# Nanobody edits against major sperm protein

The site on Rhabditida major sperm protein poses a problem of mixed chemistry: aliphatic loop residues lie among polar side chains and exposed backbone, with a glutamate nearby. A binder has to cover the nonpolar surface without stranding polar groups. All structures and rankings here are computed, so they predict binding and do not measure it.

Target sequence: MADAPPPEAAGAPPPDAAGGQAVLSIDPPVACVPASGGQSVHQVTNPTGLRLAFKVKSTNNNDYRLKPVYGIVEPSSATAIEITRSAGPPKEDKFVILFKEAPPNSDPATLFKDGTAIGEINLPVNAQ

Starting nanobody: QVQLQESGGGLVQAGGSLRLSCAASGSVISDYTVDWDRQAPGKQRELVATILPNGVALYADSVKGRFTISRDNAKNTVYLQMNSLKPEDTAVYYCNAKLWRGPRIVEDYWGQGTQVTVSS

Predicted complex (target, then binder):
Amino acid sequence: MADAPPPEAAGAPPPDAAGGQAVLSIDPPVACVPASGGQSVHQVTNPTGLRLAFKVKSTNNNDYRLKPVYGIVEPSSATAIEITRSAGPPKEDKFVILFKEAPPNSDPATLFKDGTAIGEINLPVNAQ
Amino acid sequence: QVQLQESGGGLVQAGGSLRLSCAASGSVISDYTVDWDRQAPGKQRELVATILPNGVALYADSVKGRFTISRDNAKNTVYLQMNSLKPEDTAVYYCNAKLWRGPRIVEDYWGQGTQVTVSS
């Protein structure tokens, strides 16, 4: 067996490998959940000194429950999102996490009512 | 280890401009998130601007449109261009460089600060 190390795994690239990635980062960068149902937990990191609000959107609202849908990531901090999948046929889906500056004492749900964001990150989801 | 040295502060009249520099030595900071913070007498330290390794810059509302953060990786230096200065911008300005691994800060360095004074 040729024993050179295998090439880097073909999964989603790390956000920094893509260059020009969004302000927030997410770890793990791909959600892998069983198609029979399961949960994936991801850390959303705000490396900046700004308070940021986020909103999570899904391409498939029928099979997934998100907690939270809206939130705040404090400066130089991280927070978790939980994705719970109902049983269903295997599919590829994604979540889009929109973000924008959050003034002090602001409610993130209210902040997104004007439809604006300063950026977004994608979280691909593989259900097997 | 990284050492950060701020420079470029001074006294300027309102409406004027200054450019601050944060020169890094000891290690390359191109992969670090670099912030400029400021602290006025009797006030809490506050963020002014952030620049990420990918070049994205974000600003506090109070300085948007007036200040620009940039980095020159060849010189291992981050800049803060401050235009249309106001007396409210008077503060000691600090640079901070953080290296992130996933959700954790694994390195965190501060400079000693540079004084900016804006006279009315």

Numbering is sequential along each chain, not by an antibody scheme. Edits are always in the binder, and each round is compared with the parent, the best design so far.

## Round 1

The edits are p.Tyr59Leu + p.Gly102Ala + p.Pro103Ala. Tyr59 in CDR2 grazes target Leu50 and Glu101; in CDR3, Gly102 grazes target Thr45 and Pro103 rests on target Gln43.

The variant ranks worse and is dropped. The pose shifts, Ala103 only brushes Thr45, and binder Lys64 loses its salt bridge to Glu101, although binder Asp61 gains a backbone hydrogen bond there. Losing the proline's packing and rigidity may contribute.

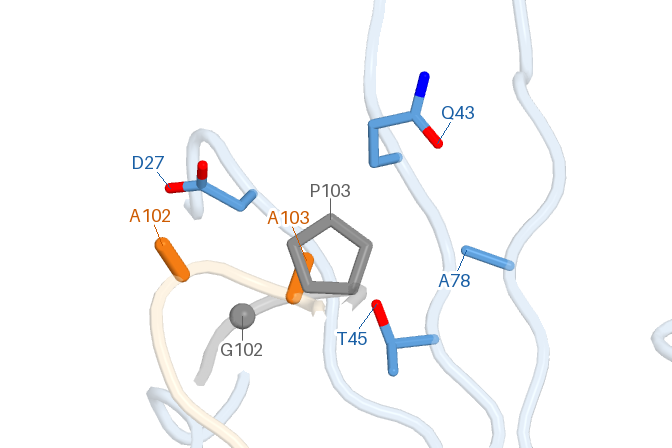
The edits p.Gly102Ala + p.Pro103Ala near target Gln43 and Thr45, with old side chains gray, new ones orange and target residues blue. Only one of the repeated predictions is pictured each time, with dashes for its possible hydrogen bonds; the text goes by what most predictions agree on, which may be fewer bonds.

## Round 2

In CDR2, p.Val56Asn replaces a side chain that lies against target Val23.

It ranks far worse, with no reliable binding mode, and the parent stays. In this parent, a polar amide probably substitutes poorly for a nonpolar contact.

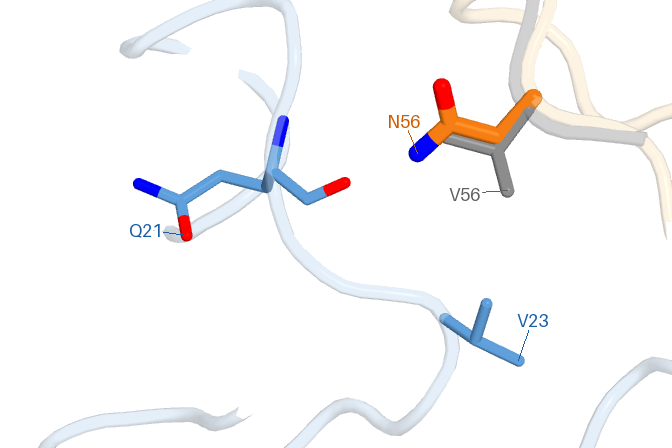
The edit p.Val56Asn, overlaid on the parent's pose, near target Gln21 and Val23.

## Round 3

Next comes p.Thr33Val + p.Leu58Ile + p.Trp100Phe. Thr33 in CDR1 skims target Pro47, Leu58 in CDR2 covers target Val23, Thr48 and Leu50, and Trp100 in CDR3 covers target Thr45, Pro47 and Ser76.

This design ranks better and becomes the parent. In a shifted pose, Val33 packs against Pro47, Ile58 additionally reaches target Ile118, and Phe100 keeps Pro47 and Ser76. At target Glu101, packing and a backbone hydrogen bond from binder Asp61 replace the Lys64 salt bridge. Closer nonpolar fit is a plausible cause, though no edit can be credited alone.

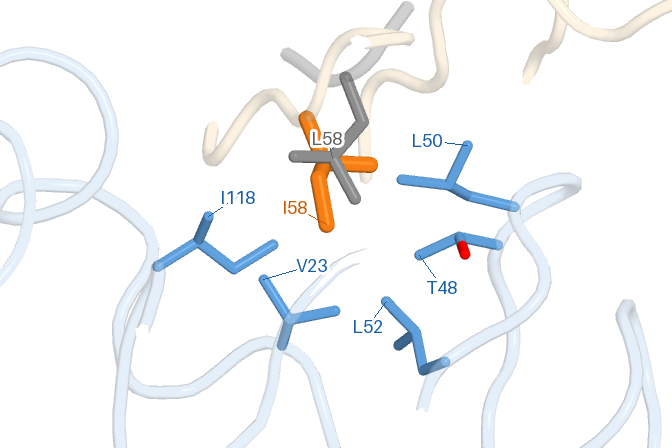
The edit p.Leu58Ile among target Val23, Thr48, Leu50, Leu52 and Ile118.

## Round 4

The edit p.Val56Asn is made on the current parent, where Val56 only grazes target Gly20 and Val23.

Here it ranks better and is kept. The pose moves again, and Asn56 lies against target Gln21 and hydrogen-bonds to the backbone of Ala22. The contrast with round 2 suggests that context decides: valine now has little packing to lose, and the amide can reach a partner.

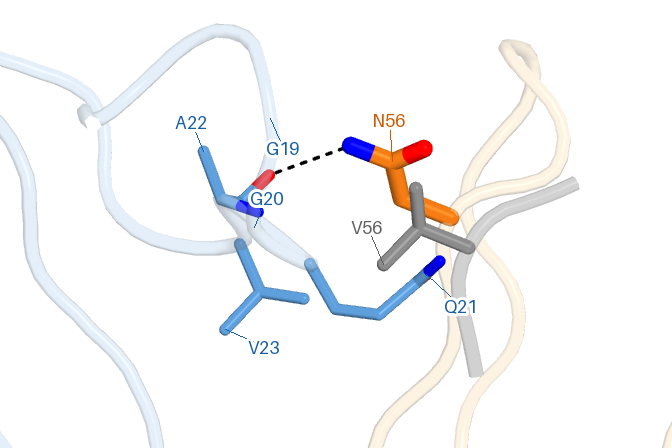
The edit p.Val56Asn beside target Gly20, Gln21, Ala22 and Val23.

## Round 5

In p.Tyr59Gln + p.Asp108Gln, Tyr59 has marginal contact with target Leu50, and Asp108 in CDR3 has no lasting contact.

The pair ranks better and is carried forward. Neither glutamine adds a contact. Instead, binder Lys98 switches from packing against target Ser76 to hydrogen-bonding with it and with the Pro47 backbone, while Ile58 leaves target Leu52. The benefit looks indirect; removing the nearby negative charge may free Lys98, but neither edit is tested alone.

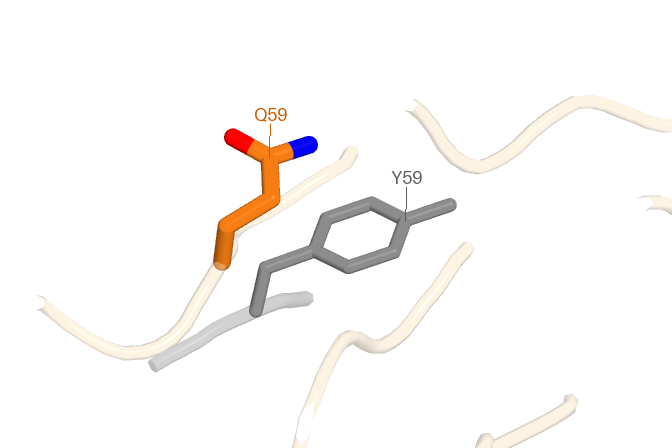
The edit p.Tyr59Gln, with no target residue close enough to draw.

## Round 6

The edit p.Thr50Ser removes a methyl group from a CDR2 residue that sits on target Thr48 and hydrogen-bonds to the Gly49 backbone.

The ranking is about level, so threonine stays. Ser50 keeps these interactions, and binder Ile58 regains target Leu52. The methyl appears dispensable as long as the hydroxyl remains.

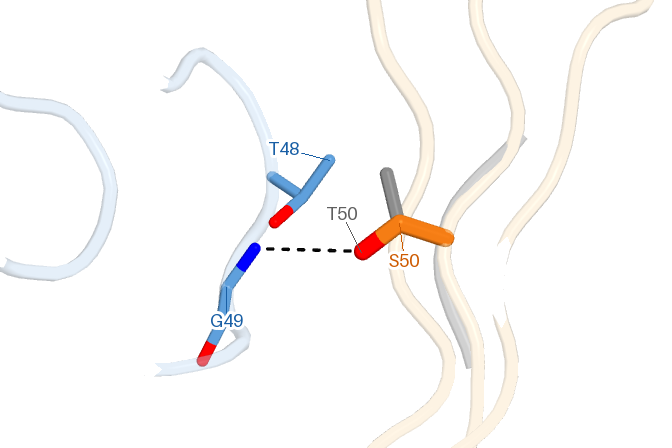
The edit p.Thr50Ser at target Thr48 and Gly49.

## Round 7

With p.Lys98Gly, CDR3 loses the side chain that hydrogen-bonds to target Ser76 and the Pro47 backbone.

The result ranks far worse and is discarded. No dependable pose emerges, suggesting that the lysine anchors the loop, though glycine's flexibility could also hurt.

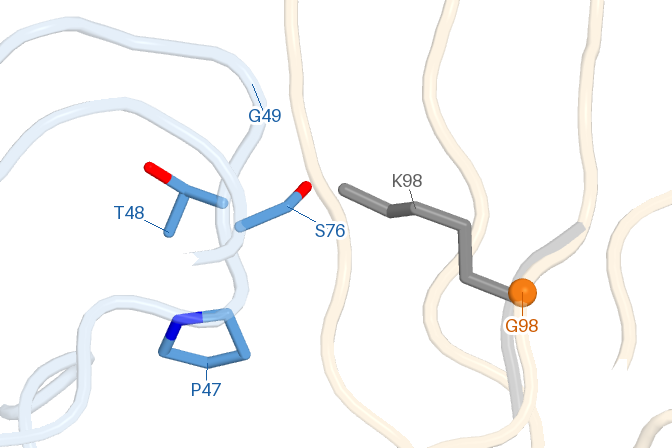
The edit p.Lys98Gly, overlaid on the parent's pose, near target Pro47 and Ser76.

## Round 8

This round combines p.Thr50Ile + p.Phe100Trp + p.Pro103Gly. Thr50 engages target Thr48 and Gly49, Phe100 lies on target Pro47 and Ser76, and Pro103 meets target Gln43.

The combination ranks far worse, and its placement is uncertain. Isoleucine cannot supply the hydroxyl's hydrogen bond, and glycine probably loosens CDR3. Tryptophan was accommodated in the starting design, so its share is unclear.

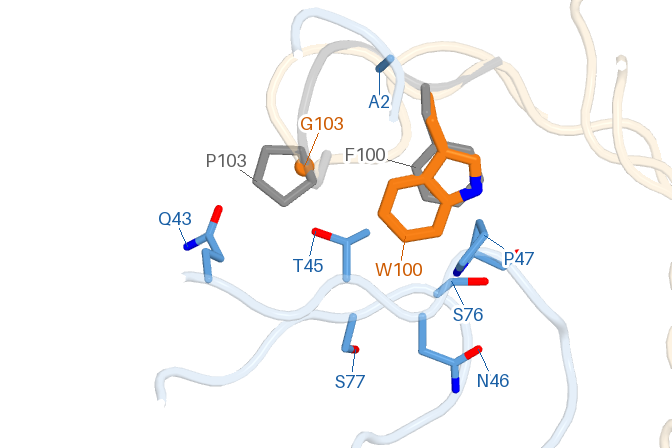
The edits p.Phe100Trp + p.Pro103Gly, overlaid on the parent's pose, near target Gln43, Thr45, Pro47 and Ser76.

## Round 9

In p.Asp35Asn + p.Phe100Tyr, Asp35 of CDR1 brushes target Thr48 and Gly49, while Phe100 covers target Pro47 and Ser76.

Again the variant ranks far worse, without a settled pose. The tyrosine hydroxyl may lack room or a partner, or the aspartate's charge may matter more than its light contacts imply.

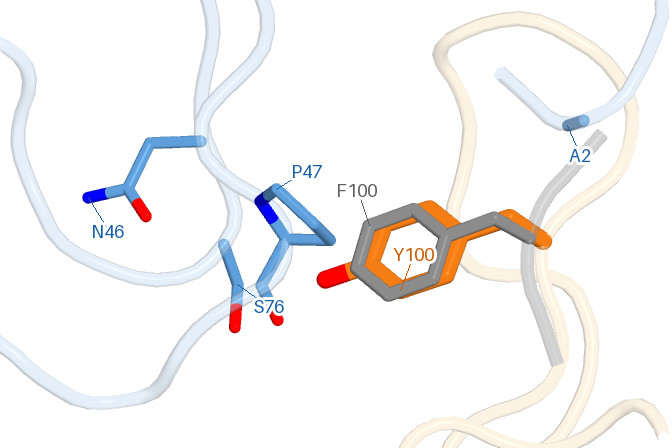
The edit p.Phe100Tyr, overlaid on the parent's pose, near target Pro47 and Ser76.

## Round 10

The edits are p.Ala57Thr + p.Ile58Leu + p.Arg101Glu. In CDR2, the Ala57 backbone hydrogen-bonds to target Gln21, and Ile58 contacts target Val23, Thr48, Leu50, Phe99 and Ile118. Arg101 in CDR3 has no persistent contact.

The design ranks far worse and is set aside. Thr57 keeps the backbone bond, Leu58 trades Phe99 for target Leu52, Glu101 of the binder stays out of steady contact, and Pro103 leaves target Gln43. These modest changes do not explain so large a drop.

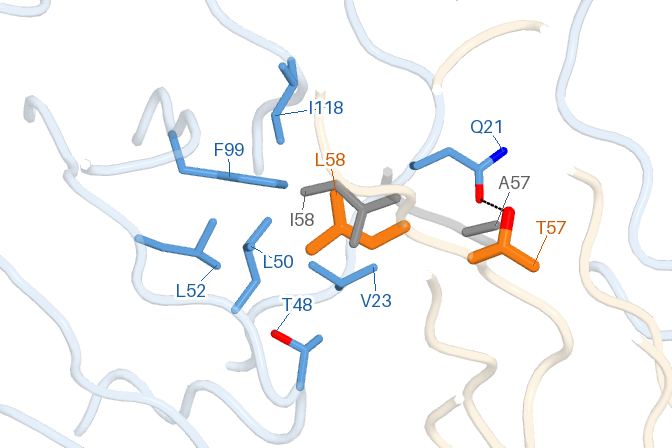
The edits p.Ala57Thr + p.Ile58Leu near target Gln21, Val23, Leu50, Phe99 and Ile118.

## Round 11

Here p.Asp35Thr + p.Ala57Leu alters the light contact with target Thr48 and Gly49 and the residue whose backbone meets target Gln21.

This pair ranks far worse, with no convincing pose. Each position has now changed in two unsuccessful variants, but never alone, so either the lost charge or the added bulk could be responsible.

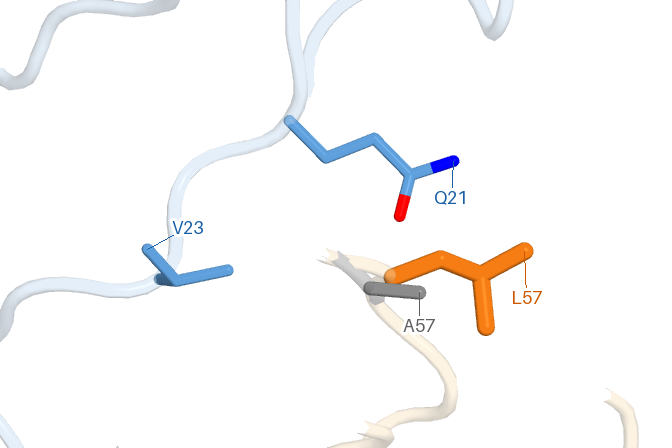
The edit p.Ala57Leu, overlaid on the parent's pose, near target Gln21 and Val23.

## Round 12

The edit p.Leu52Ser changes the CDR2 residue that spans target Val23 and Pro47.

Serine ranks far worse, leaving the complex poorly defined. A short polar side chain probably cannot cover these nonpolar residues.

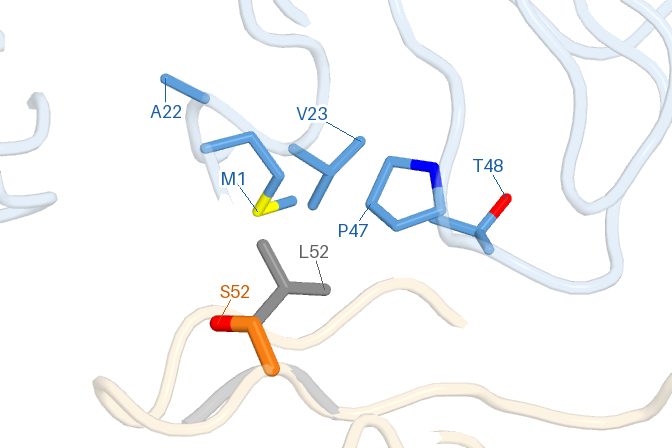
The edit p.Leu52Ser, overlaid on the parent's pose, near target Val23 and Pro47.

## Round 13

In p.Asn56Ala + p.Lys98Phe + p.Pro103Ser, Asn56 engages target Gln21 and Ala22, Lys98 bonds to target Pro47 and Ser76, and Pro103 leans on target Gln43.

Together they rank far worse and yield no trustworthy pose. Alanine and phenylalanine cannot make side-chain hydrogen bonds like those they replace, a likely cost on top of losing the proline.

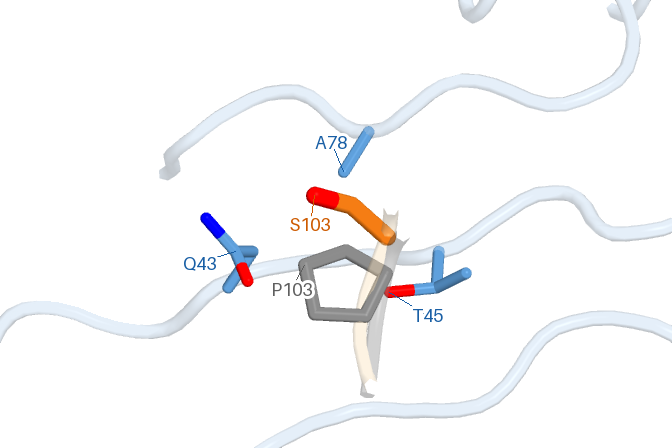
The edit p.Pro103Ser, overlaid on the parent's pose, near target Gln43, Thr45 and Ala78.

## Round 14

The set p.Asn56Val + p.Phe100Tyr + p.Pro103Asn changes the residues facing target Gln21 and Ala22, Pro47 and Ser76, and Gln43, respectively.

It ranks far worse, with its position on the target unresolved. Valine forfeits the hydrogen bond to Ala22, and both CDR3 edits add polarity at packing positions; their effects cannot be separated.

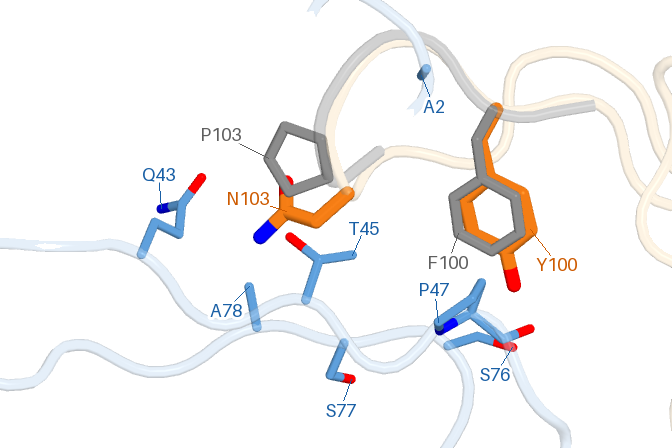
The edits p.Phe100Tyr + p.Pro103Asn, overlaid on the parent's pose, near target Gln43, Pro47 and Ser76.

## Round 15

With p.Thr50Phe, an aromatic ring replaces the small side chain contacting target Thr48 and the Gly49 backbone.

The variant ranks far worse and finds no clear pose. Read alongside serine and isoleucine, this suggests that the position needs a hydroxyl, little bulk, or both.

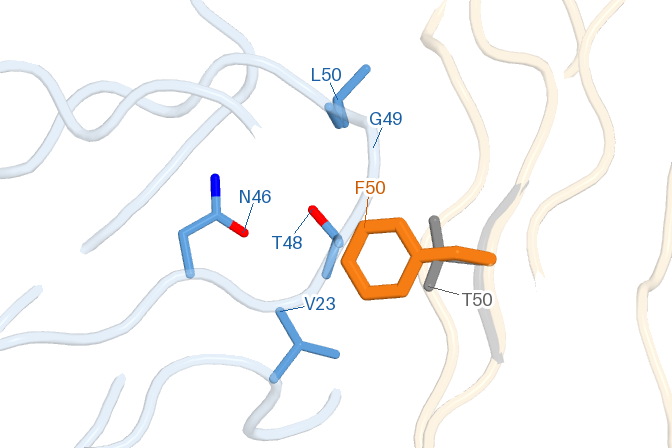
The edit p.Thr50Phe, overlaid on the parent's pose, near target Thr48, Gly49 and Leu50.

## Round 16

In p.Leu52Asn + p.Gly102Leu, Leu52 rests on target Val23 and Pro47, while Gly102 has no regular target contact.

The pair ranks far worse, with no reliable pose, and the parent stands. As in round 12, polarity at position 52 is a likely cause, though replacing glycine may also strain CDR3.

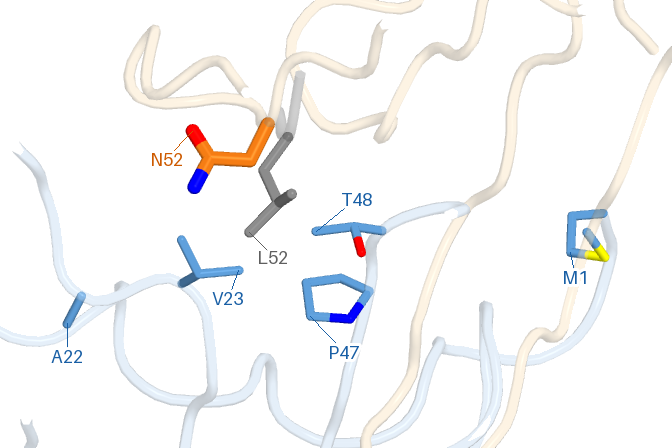
The edits of this round's CDR2 position, p.Leu52Asn, near target Val23 and Pro47.

## What this target wants

The best design comes from round 5 and carries p.Thr33Val + p.Val56Asn + p.Leu58Ile + p.Tyr59Gln + p.Trp100Phe + p.Asp108Gln. It ranks far better than the start, with a confidently predicted interface.

Final nanobody: QVQLQESGGGLVQAGGSLRLSCAASGSVISDYVVDWDRQAPGKQRELVATILPNGNAIQADSVKGRFTISRDNAKNTVYLQMNSLKPEDTAVYYCNAKLFRGPRIVEQYWGQGTQVTVSS

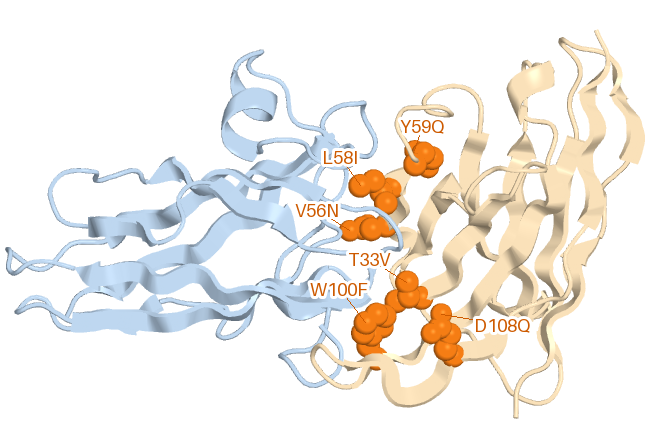
The final complex, with the target pale blue, the binder pale orange and side chains that differ from the start as orange spheres.

The predictions favor nonpolar cover for target Pro47 and Val23, supplied by binder Val33, Leu52, Ile58 and Phe100. Ile58 and framework Leu47 extend that cover to target Leu50, and Pro103 rests on target Gln43. Among these, only Leu52 is tested by a single edit.

They also favor polar side chains that reach the target's backbone: a small hydroxyl at binder position 50 for Gly49, lysine at 98 for Pro47 and the nearby Ser76, and asparagine at 56 for Ala22, provided the surrounding pose suits it.

The edits to avoid are polar residues at 52, bulky nonpolar ones at 50 and removal of Lys98. Tyrosine at 100 and replacements of Asp35, Ala57 or Pro103 are also suspect, although they are seen only in combinations.